# A nanobody against cilia- and flagella-associated protein 70

The target is cilia- and flagella-associated protein 70, isoform X3, from Anabrus simplex. The sequence used here may represent a single domain.

Target sequence: MILHMICILLGNCYLKYKQHKEAEKILYAISLVSPSTMTWCYLGIALYEQRKYLEAEMALSEALRLDSSCPIVWAYLALINLQHEREWEYEQCFQQAIDFNLSNCLRNRIIHIRDVRIILDSWHEEMP

The binder is a 123-residue nanobody (VHH), with this starting sequence: QVQLQESGGGLVQAGGSLRLSCTTSGLNFDAYTMSWFRQAPGEEREFVGAINWNNGSTDYADSVKGRFTISRDNAKNTFYLQMNSLKTEDTAVYYCAAVLIYRKPTVGNMDYWGQGTQVTVSS

Here is the predicted structure of the unmutated complex.
């Protein structure tokens, strides 16, 4: 029990300091033993930041199965769908995140990422 | 363990009505789109209708619009397919199914399926 709590805290610290590989290792181990919405969510974030999008979506889907009201889970699902040009799925996830009171900070980050991607896609299409 | 169980199938005369039920266990409804599909003999399984649990929006196949209605009862973990003005071409095995709410409700995308219940519409 006490080791389990230390591992969760260490996982969160690794995320804070952008040690995403280390965060993945500890959070995956915790998820096997004592799964929770936040453990799956943090694992999904760690995987997303490493561009392991398939694995990230699997972890975030597990978090969603446990608790569908977490706006952070929906936000990262939106980012993954945006990355894969799945526009309808992106809009569904982003709307859910907003409906569950996603923070303005993360909301604005997602909007910015979408805006930049649209500009870059326009550039790539003009440059054969 | 997630389980979906259909009930309410049977024999009915054309023009009649029937209500199917899907009882669920182990499923967090708020995370899922709940759907009905059907499969006639010798045919591929086809979409009948779906309900988005969060906002209650429904979508129906063109062949059943205006005749079929999907509804839910949160207290009983059950959702329903009310079938009115039944036709012989509605004869099929009816399946309830579930997919995570952000995915489209297609045969290839479903996470869970029920065992099916037979509906037979006689002339």

Residues are numbered sequentially along each chain, with no antibody numbering scheme. The target's site is mostly helical. It includes the nonpolar side chains of Leu64, Trp74, Leu77, Trp88 and Cys93, the charged Glu57, Arg65 and Glu89, the polar Ser61, Gln92 and Gln96, and a loop carrying Ser68.

All structures and outcomes here are computed predictions about the interface, not measurements. Each candidate is built on the current lead, the best design so far, and compared with it. The starting nanobody is the first lead.

## CDR3 and the edge of CDR1

Ala31→Tyr + Arg103→Trp counts as a predicted loser for binding the target. In the lead, Ala31 of CDR1 only grazes the target's Leu64 and Ser68, while Arg103 of CDR3 forms a salt bridge with the target's Glu57. The candidate has no reliable pose. Tryptophan cannot replace the charge pairing, and tyrosine adds considerable bulk at position 31, so either swap could be responsible.

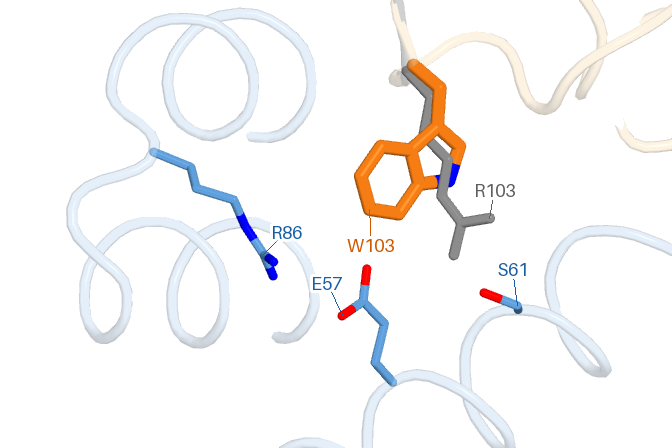
Arg103→Trp laid onto the lead's pose near Glu57, Ser61 and Arg86, with the old side chain in gray, the new one in orange and target residues in blue. In every panel, a dashed line is a polar contact in that particular model; the discussion ignores those that don't recur across predictions.

Under Arg103→Asp + Asp111→Tyr, the binder's predicted affinity moves downward. Aspartate at 103 would face the target's Glu57 with a like charge. The other swap removes an acid from CDR3 that lightly touches the target's Arg65. Both look electrostatically unfavorable, but no trustworthy pose emerges and their effects cannot be separated.

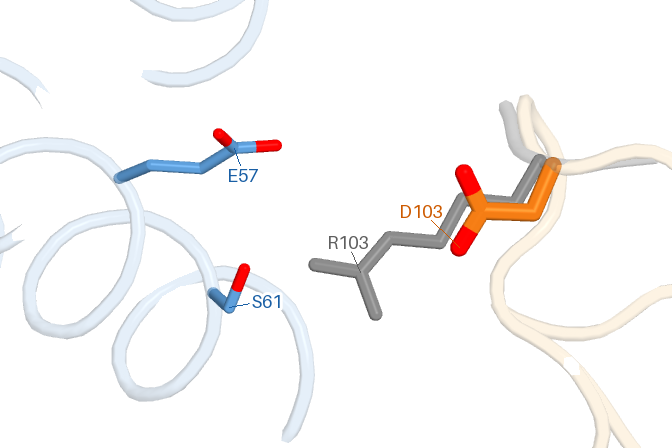
Arg103→Asp laid onto the lead's pose, beside the target's Glu57 and Ser61.

In terms of modelled binding, Tyr102→Phe is a step backward from the current lead. This CDR3 tyrosine rests against the target's Leu64, Trp74, Leu77, Glu89 and Cys93, and hydrogen-bonds to Glu57 and Ser61. Phenylalanine keeps the ring and drops only the hydroxyl, yet the binder's placement becomes uncertain. This suggests that the polar tip helps seat the ring in the starting design.

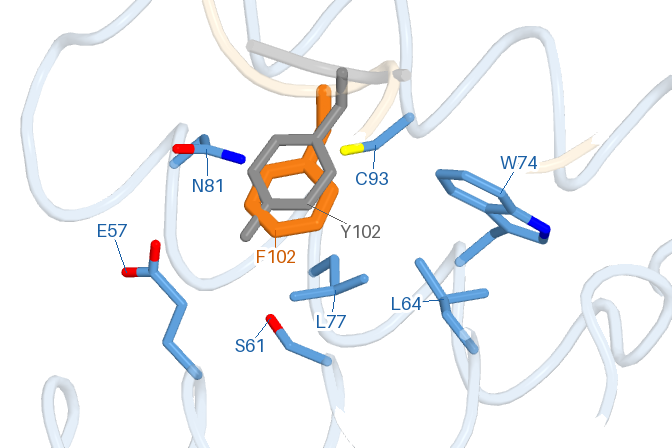
Tyr102→Phe among the target's Glu57, Ser61, Leu64, Trp74, Leu77 and Cys93.

Ala31→Tyr + Lys104→Phe comes out as a loser for predicted binding. The lead's Lys104, in CDR3, lies against the target's Trp88. An aromatic ring might seem a natural partner for tryptophan, but this candidate does not dock convincingly. The cause may be the lost charge, or the tyrosine replacing a small alanine near the target's Leu64 and Ser68.

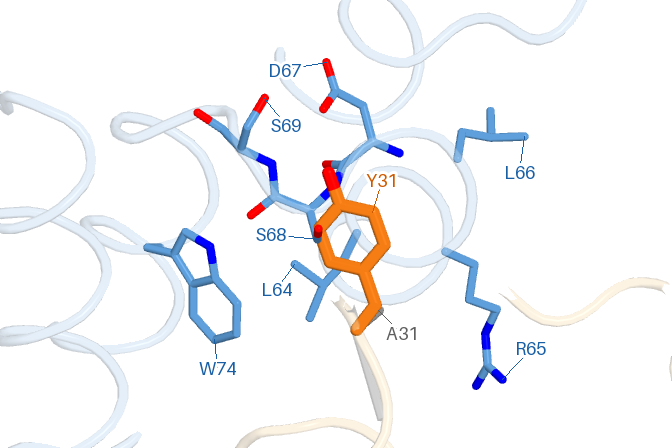
Ala31→Tyr laid onto the lead's pose, by the target's Leu64 to Ser69 stretch and Trp74.

With Asp30→Ser + Arg103→Asn, computed affinity falls. Asp30 of CDR1 has only a passing contact with the target's Ser68. Asparagine at 103 is neutral and too short to reproduce arginine's salt bridge to the target's Glu57. That loss is the more obvious suspect, though the paired swaps and the lack of a dependable pose leave the question open.

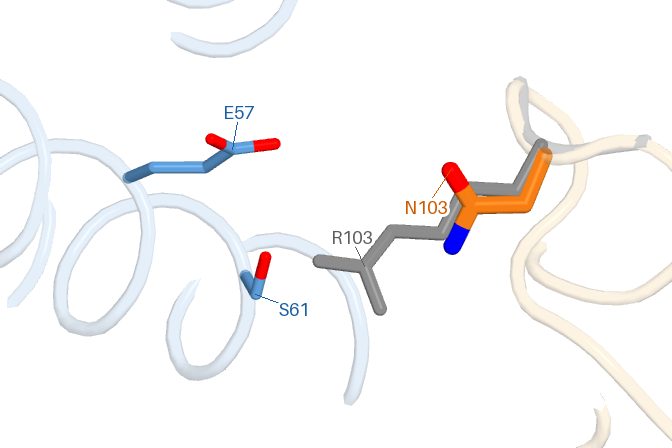
Arg103→Asn laid onto the lead's pose, near the target's Glu57 and Ser61.

For predicted binding, Ile101→Leu + Asp111→Pro is a step back from the lead. Ile101 of CDR3 sits against the target's Trp74, and leucine offers the same size with different branching. Proline at 111 removes the acid near the target's Arg65 and restricts the backbone, which might reshape the loop. No clear pose is available to show which matters.

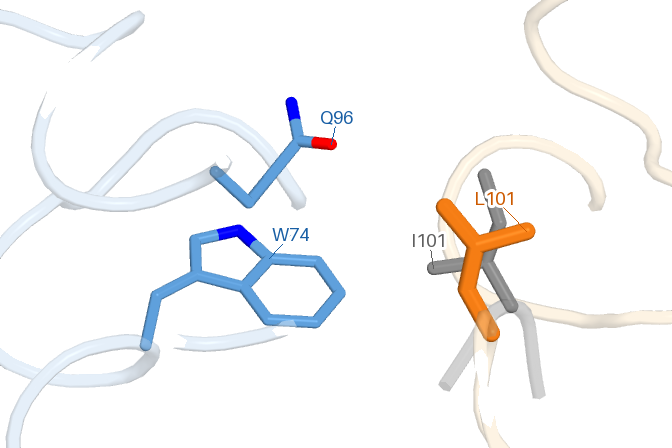
Ile101→Leu beside the target's Trp74 and Gln96.

Leu100→Phe is a predicted loser for binding. The binder's Leu100, in CDR3, leans on the target's Arg65, whose long side chain offers some nonpolar surface. With phenylalanine, the complex has no well-defined pose. The larger, rigid ring may fit this space less readily than leucine does.

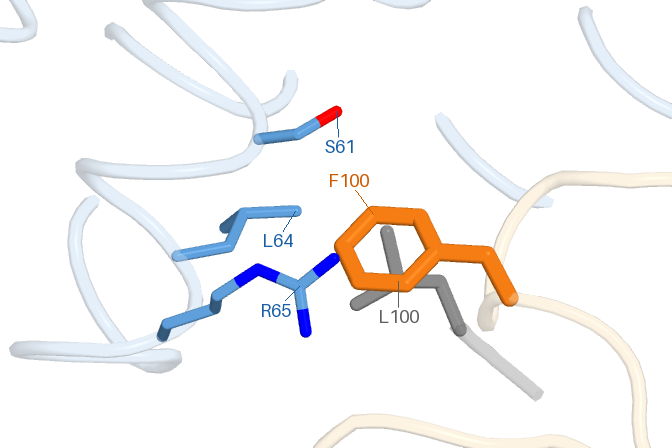
Leu100→Phe near the target's Ser61, Leu64 and Arg65.

## CDR2 and the rim of the site

Under Asn52→Arg + Lys104→Arg, predicted affinity moves upward, and this candidate becomes the current lead. Asn52 of CDR2 has no stable contact with the target, whereas the longer arginine reaches the target's Gln92 and hydrogen-bonds to it. Arginine at 104 keeps the positive charge and the packing against the target's Trp88.

Elsewhere, the binder's Asn28 gains a hydrogen bond to the backbone of the target's Arg65. The binder's Leu100 loses its packing with Arg65, and Tyr102 loses its bond to the target's Ser61. The new link to Gln92 is a plausible contributor, but the gain belongs to the pair, and both swaps are carried forward.

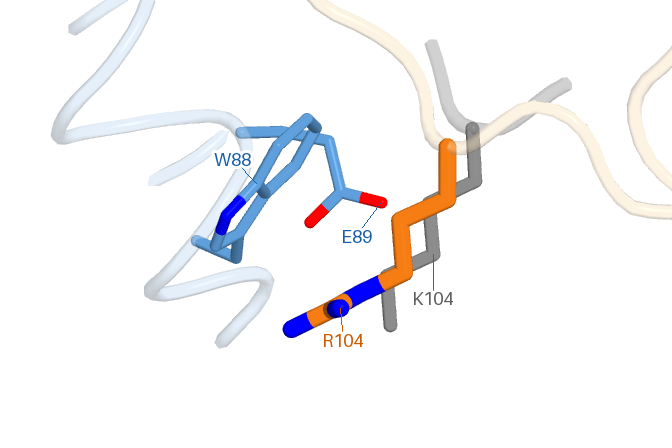
Lys104→Arg beside the target's Trp88 and Glu89.

In terms of computed binding, Tyr32→Ala is a large step backward. Tyr32 of CDR1 hydrogen-bonds to the target's Arg65 in the starting design but only brushes it in the current lead. Even so, alanine leaves the binder without a reliable pose. So light a contact does not explain the size of the loss; the ring may also support the neighboring loops.

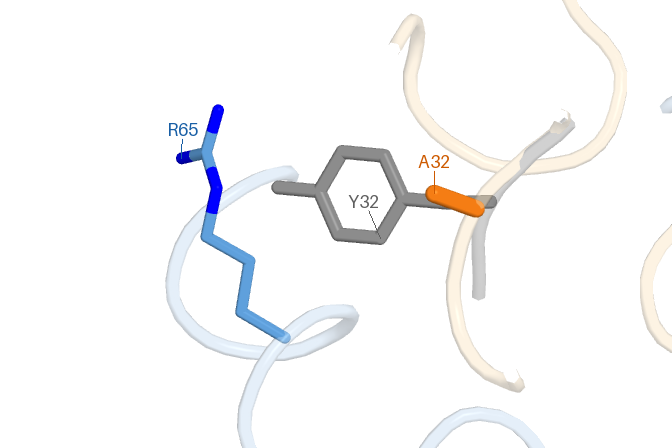
Tyr32→Ala laid onto the lead's pose, next to the target's Arg65.

Asn54→Phe ranks as a heavy loser for predicted binding. Asn54 of CDR2, initially hydrogen-bonded to the target's Gln96, makes only slight contact with it in the current lead. The phenylalanine candidate cannot be placed with confidence. A bulky nonpolar ring may suit this polar edge poorly or may disturb CDR2, but the contacts alone do not settle it.

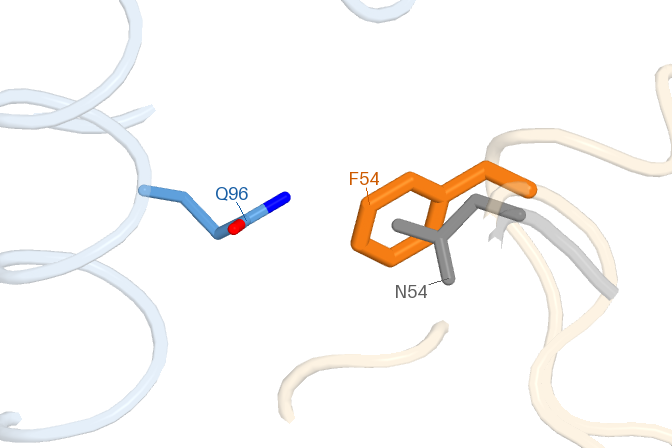
Asn54→Phe near the target's Gln96.

With Asn28→Val + Arg103→Trp, modelled affinity drops sharply. The lead's Asn28, in CDR1, lies against the target's Arg65 and hydrogen-bonds to its backbone, a bond that valine's side chain cannot make. Tryptophan at 103 gives up the salt bridge to the target's Glu57. Losing polar anchors in both loops could explain why no convincing pose appears.

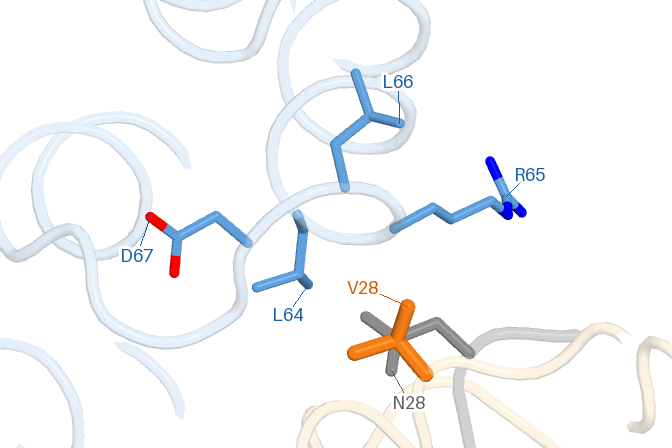
Asn28→Val by the target's Leu64, Arg65, Leu66 and Asp67.

For modelled binding, Arg52→Glu is a step back from the current lead. The arginine's hydrogen bond to the target's Gln92 gives way to a faint contact, and the binder's Asn28 also loses its bond to the backbone of the target's Arg65. Glutamate is shorter and its charged group cannot donate a hydrogen bond. This single swap supports a role for arginine at 52, perhaps through reach, charge or both.

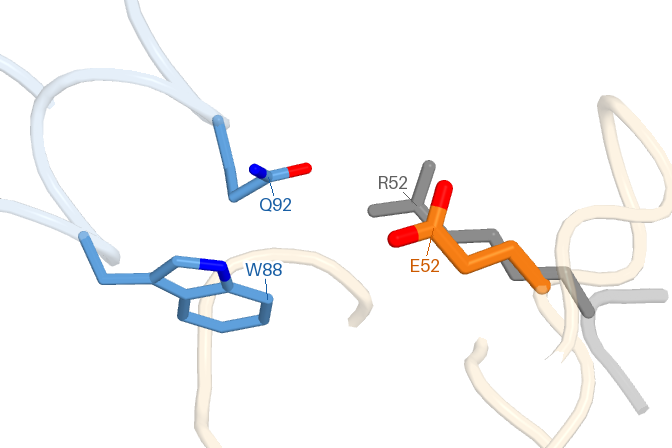
Arg52→Glu near the target's Trp88 and Gln92.

## The central patch and the residues around Arg65

Tyr102→Ser + Arg103→Asn is predicted to be a big loser for binding the target. In the lead, Tyr102 hydrogen-bonds to the target's Glu57 and contacts Trp74, Leu77, Asn81, Glu89 and Cys93, while Arg103 pairs with the same Glu57. The swaps remove the ring and the neighboring positive charge together, and no dependable pose remains. Their separate costs are unknown.

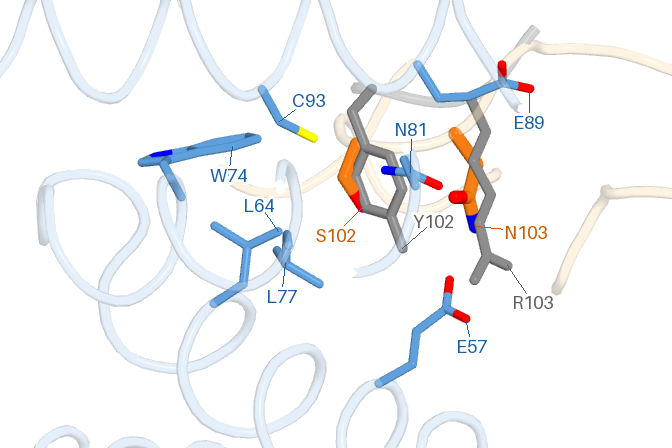
Tyr102→Ser + Arg103→Asn, with the target's Glu57, Leu64, Trp74, Leu77, Glu89 and Cys93.

Under Ile101→Arg + Tyr112→Thr, computed affinity rises, and the current lead now takes both swaps. Isoleucine at 101 packs against the target's Trp74 and Gln96. Arginine keeps the Trp74 contact and hydrogen-bonds to Gln96, so its long stem and polar tip appear to suit this mixed surface. At 112 in CDR3, tyrosine just touches the target's Arg65, and threonine has no lasting contact.

The binder also engages Arg65 more closely: Tyr32 and Leu100 gain packing against it, and Asp111 forms a salt bridge with it. The smaller residue at 112 may make room for this, although neither swap is tested alone.

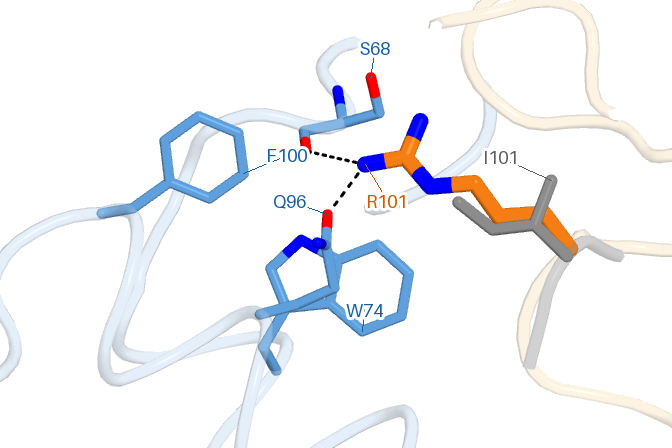
Ile101→Arg among the target's Ser68, Trp74, Gln96 and Phe100.

In terms of predicted binding, Phe29→Leu is an improvement over the current lead, and it is kept. Neither side chain at this CDR1 position makes steady contact with the target, so the contacts do not explain the gain. Leucine may subtly change how the loop sits against the rest of the nanobody.

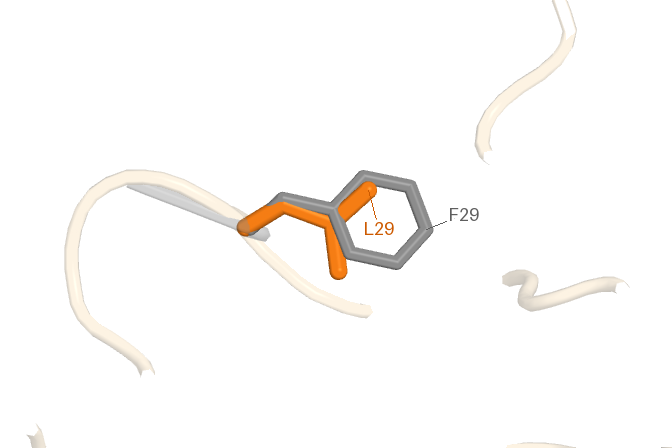
Phe29→Leu, with no target residue close enough to be drawn.

Tyr102→Asn counts as a major loser for modelled binding. Asparagine still meets the target's Leu64 and Leu77, but gives up tyrosine's bond to Glu57 and its packing with Trp74, Glu89 and Cys93. The binder's Arg104 gains a salt bridge to the target's Glu89. Meanwhile, the binder's Tyr32 stops packing against the target's Arg65, Arg52 loses its bond to Gln92, and Arg101 loses a bond to the backbone of Ser68. The swap seems to loosen the interface well beyond its own position.

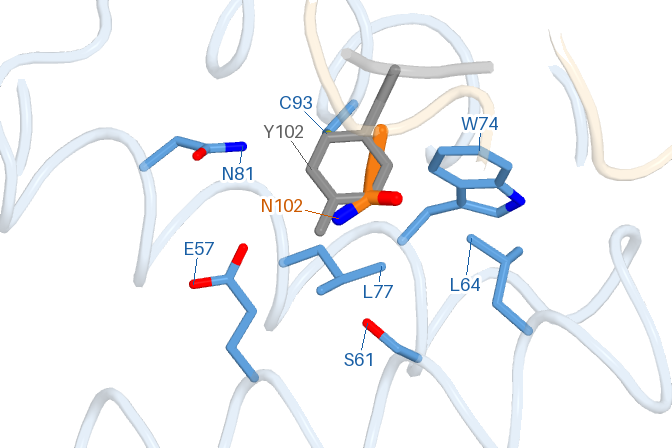
Tyr102→Asn among the target's Glu57, Ser61, Leu64, Trp74, Leu77 and Cys93.

With Tyr102→Ser + Arg103→Lys, predicted affinity stays about level, and the lead is unchanged. Serine only skims the patch that tyrosine covers. Lysine trades the salt bridge for light contacts with the target's Glu57, Trp88 and Glu89. The binder's Arg104 again pairs with Glu89, and Tyr32, Arg52 and Arg101 lose the same contacts as in the Tyr102→Asn candidate.

These contacts do not explain why the result holds up. Keeping a positive charge at 103 may help compared with Tyr102→Ser + Arg103→Asn, but that candidate is built on an earlier lead. Tyr102 is evidently replaceable in at least one combination.

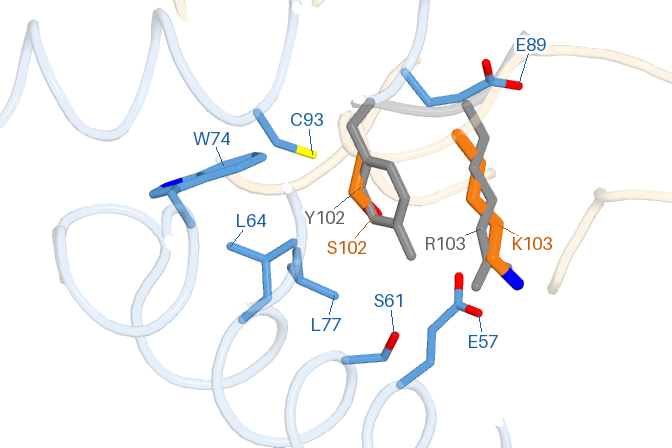
Tyr102→Ser + Arg103→Lys, with the target's Glu57, Ser61, Leu64, Trp74, Leu77 and Glu89.

For computed binding, Asn28→Tyr is a long step backward from the current lead. The hydrogen bond to the backbone of the target's Arg65 disappears, tyrosine merely grazes the target's Glu62, and the pose shifts. The binder's Leu100 and Tyr102 now pack against the target's Glu57, and Arg101 against Arg65. However, Tyr32 loses its bond and packing with Arg65, and Arg52 loses its bond to the target's Gln92. The small amide at 28 probably helps hold the binder in position.

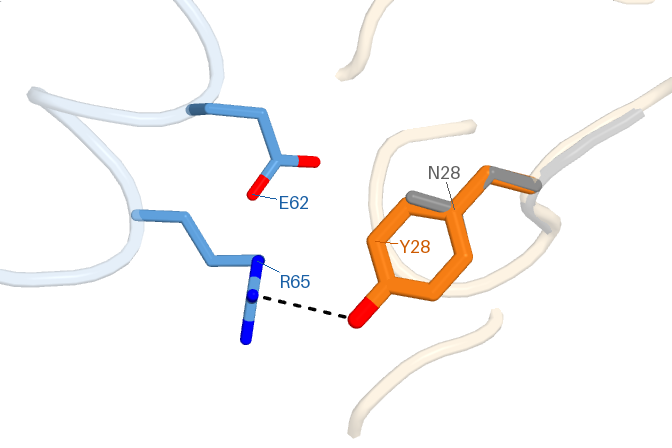
Asn28→Tyr near the target's Glu62 and Arg65, with the old binder laid onto the new pose.

## What this target wants from a binder

The best design carries Phe29→Leu + Asn52→Arg + Ile101→Arg + Lys104→Arg + Tyr112→Thr. Its predicted binding is far better than that of the starting nanobody, and its interface is modelled with confidence.

Final sequence: QVQLQESGGGLVQAGGSLRLSCTTSGLNLDAYTMSWFRQAPGEEREFVGAIRWNNGSTDYADSVKGRFTISRDNAKNTFYLQMNSLKTEDTAVYYCAAVLRYRRPTVGNMDTWGQGTQVTVSS

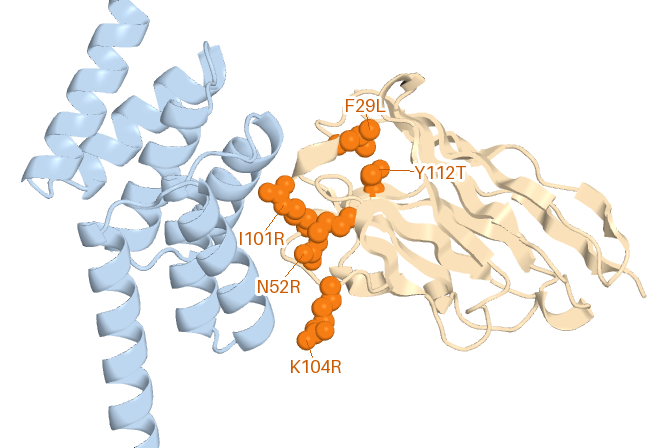
The final complex, with the target in pale blue, the binder in pale orange and side chains that differ from the start as orange spheres.

At the center, the predictions favor tyrosine at binder position 102, with its ring on the target's Leu64, Trp74, Leu77, Glu89 and Cys93 and a hydrogen bond to Glu57. They favor a positive charge at 103, where arginine pairs with Glu57. Serine at 102 with lysine at 103 is the one alternative tried that roughly keeps pace.

Around that center, they favor long, basic side chains. The binder's Arg101 lies on the target's Trp74 and bonds to Ser68 and Gln96, Arg52 bonds to the target's Gln92, and Arg104 rests on Trp88. The target's Arg65 is the other focus, held by the binder's Asn28 at its backbone, Tyr32 by packing and a hydrogen bond, Leu100 by packing and Asp111 by a salt bridge. Leucine is preferred at 29, and threonine at 112 is supported only as part of a pair.

The predictions argue against aromatic rings at binder positions 28, 54 and 100, alanine at 32, glutamate at 52, and phenylalanine or asparagine at 102. Candidates that remove the positive charge at 103, replace Asp111, or add a ring at 31 or 104 also fare worse, though always alongside another swap.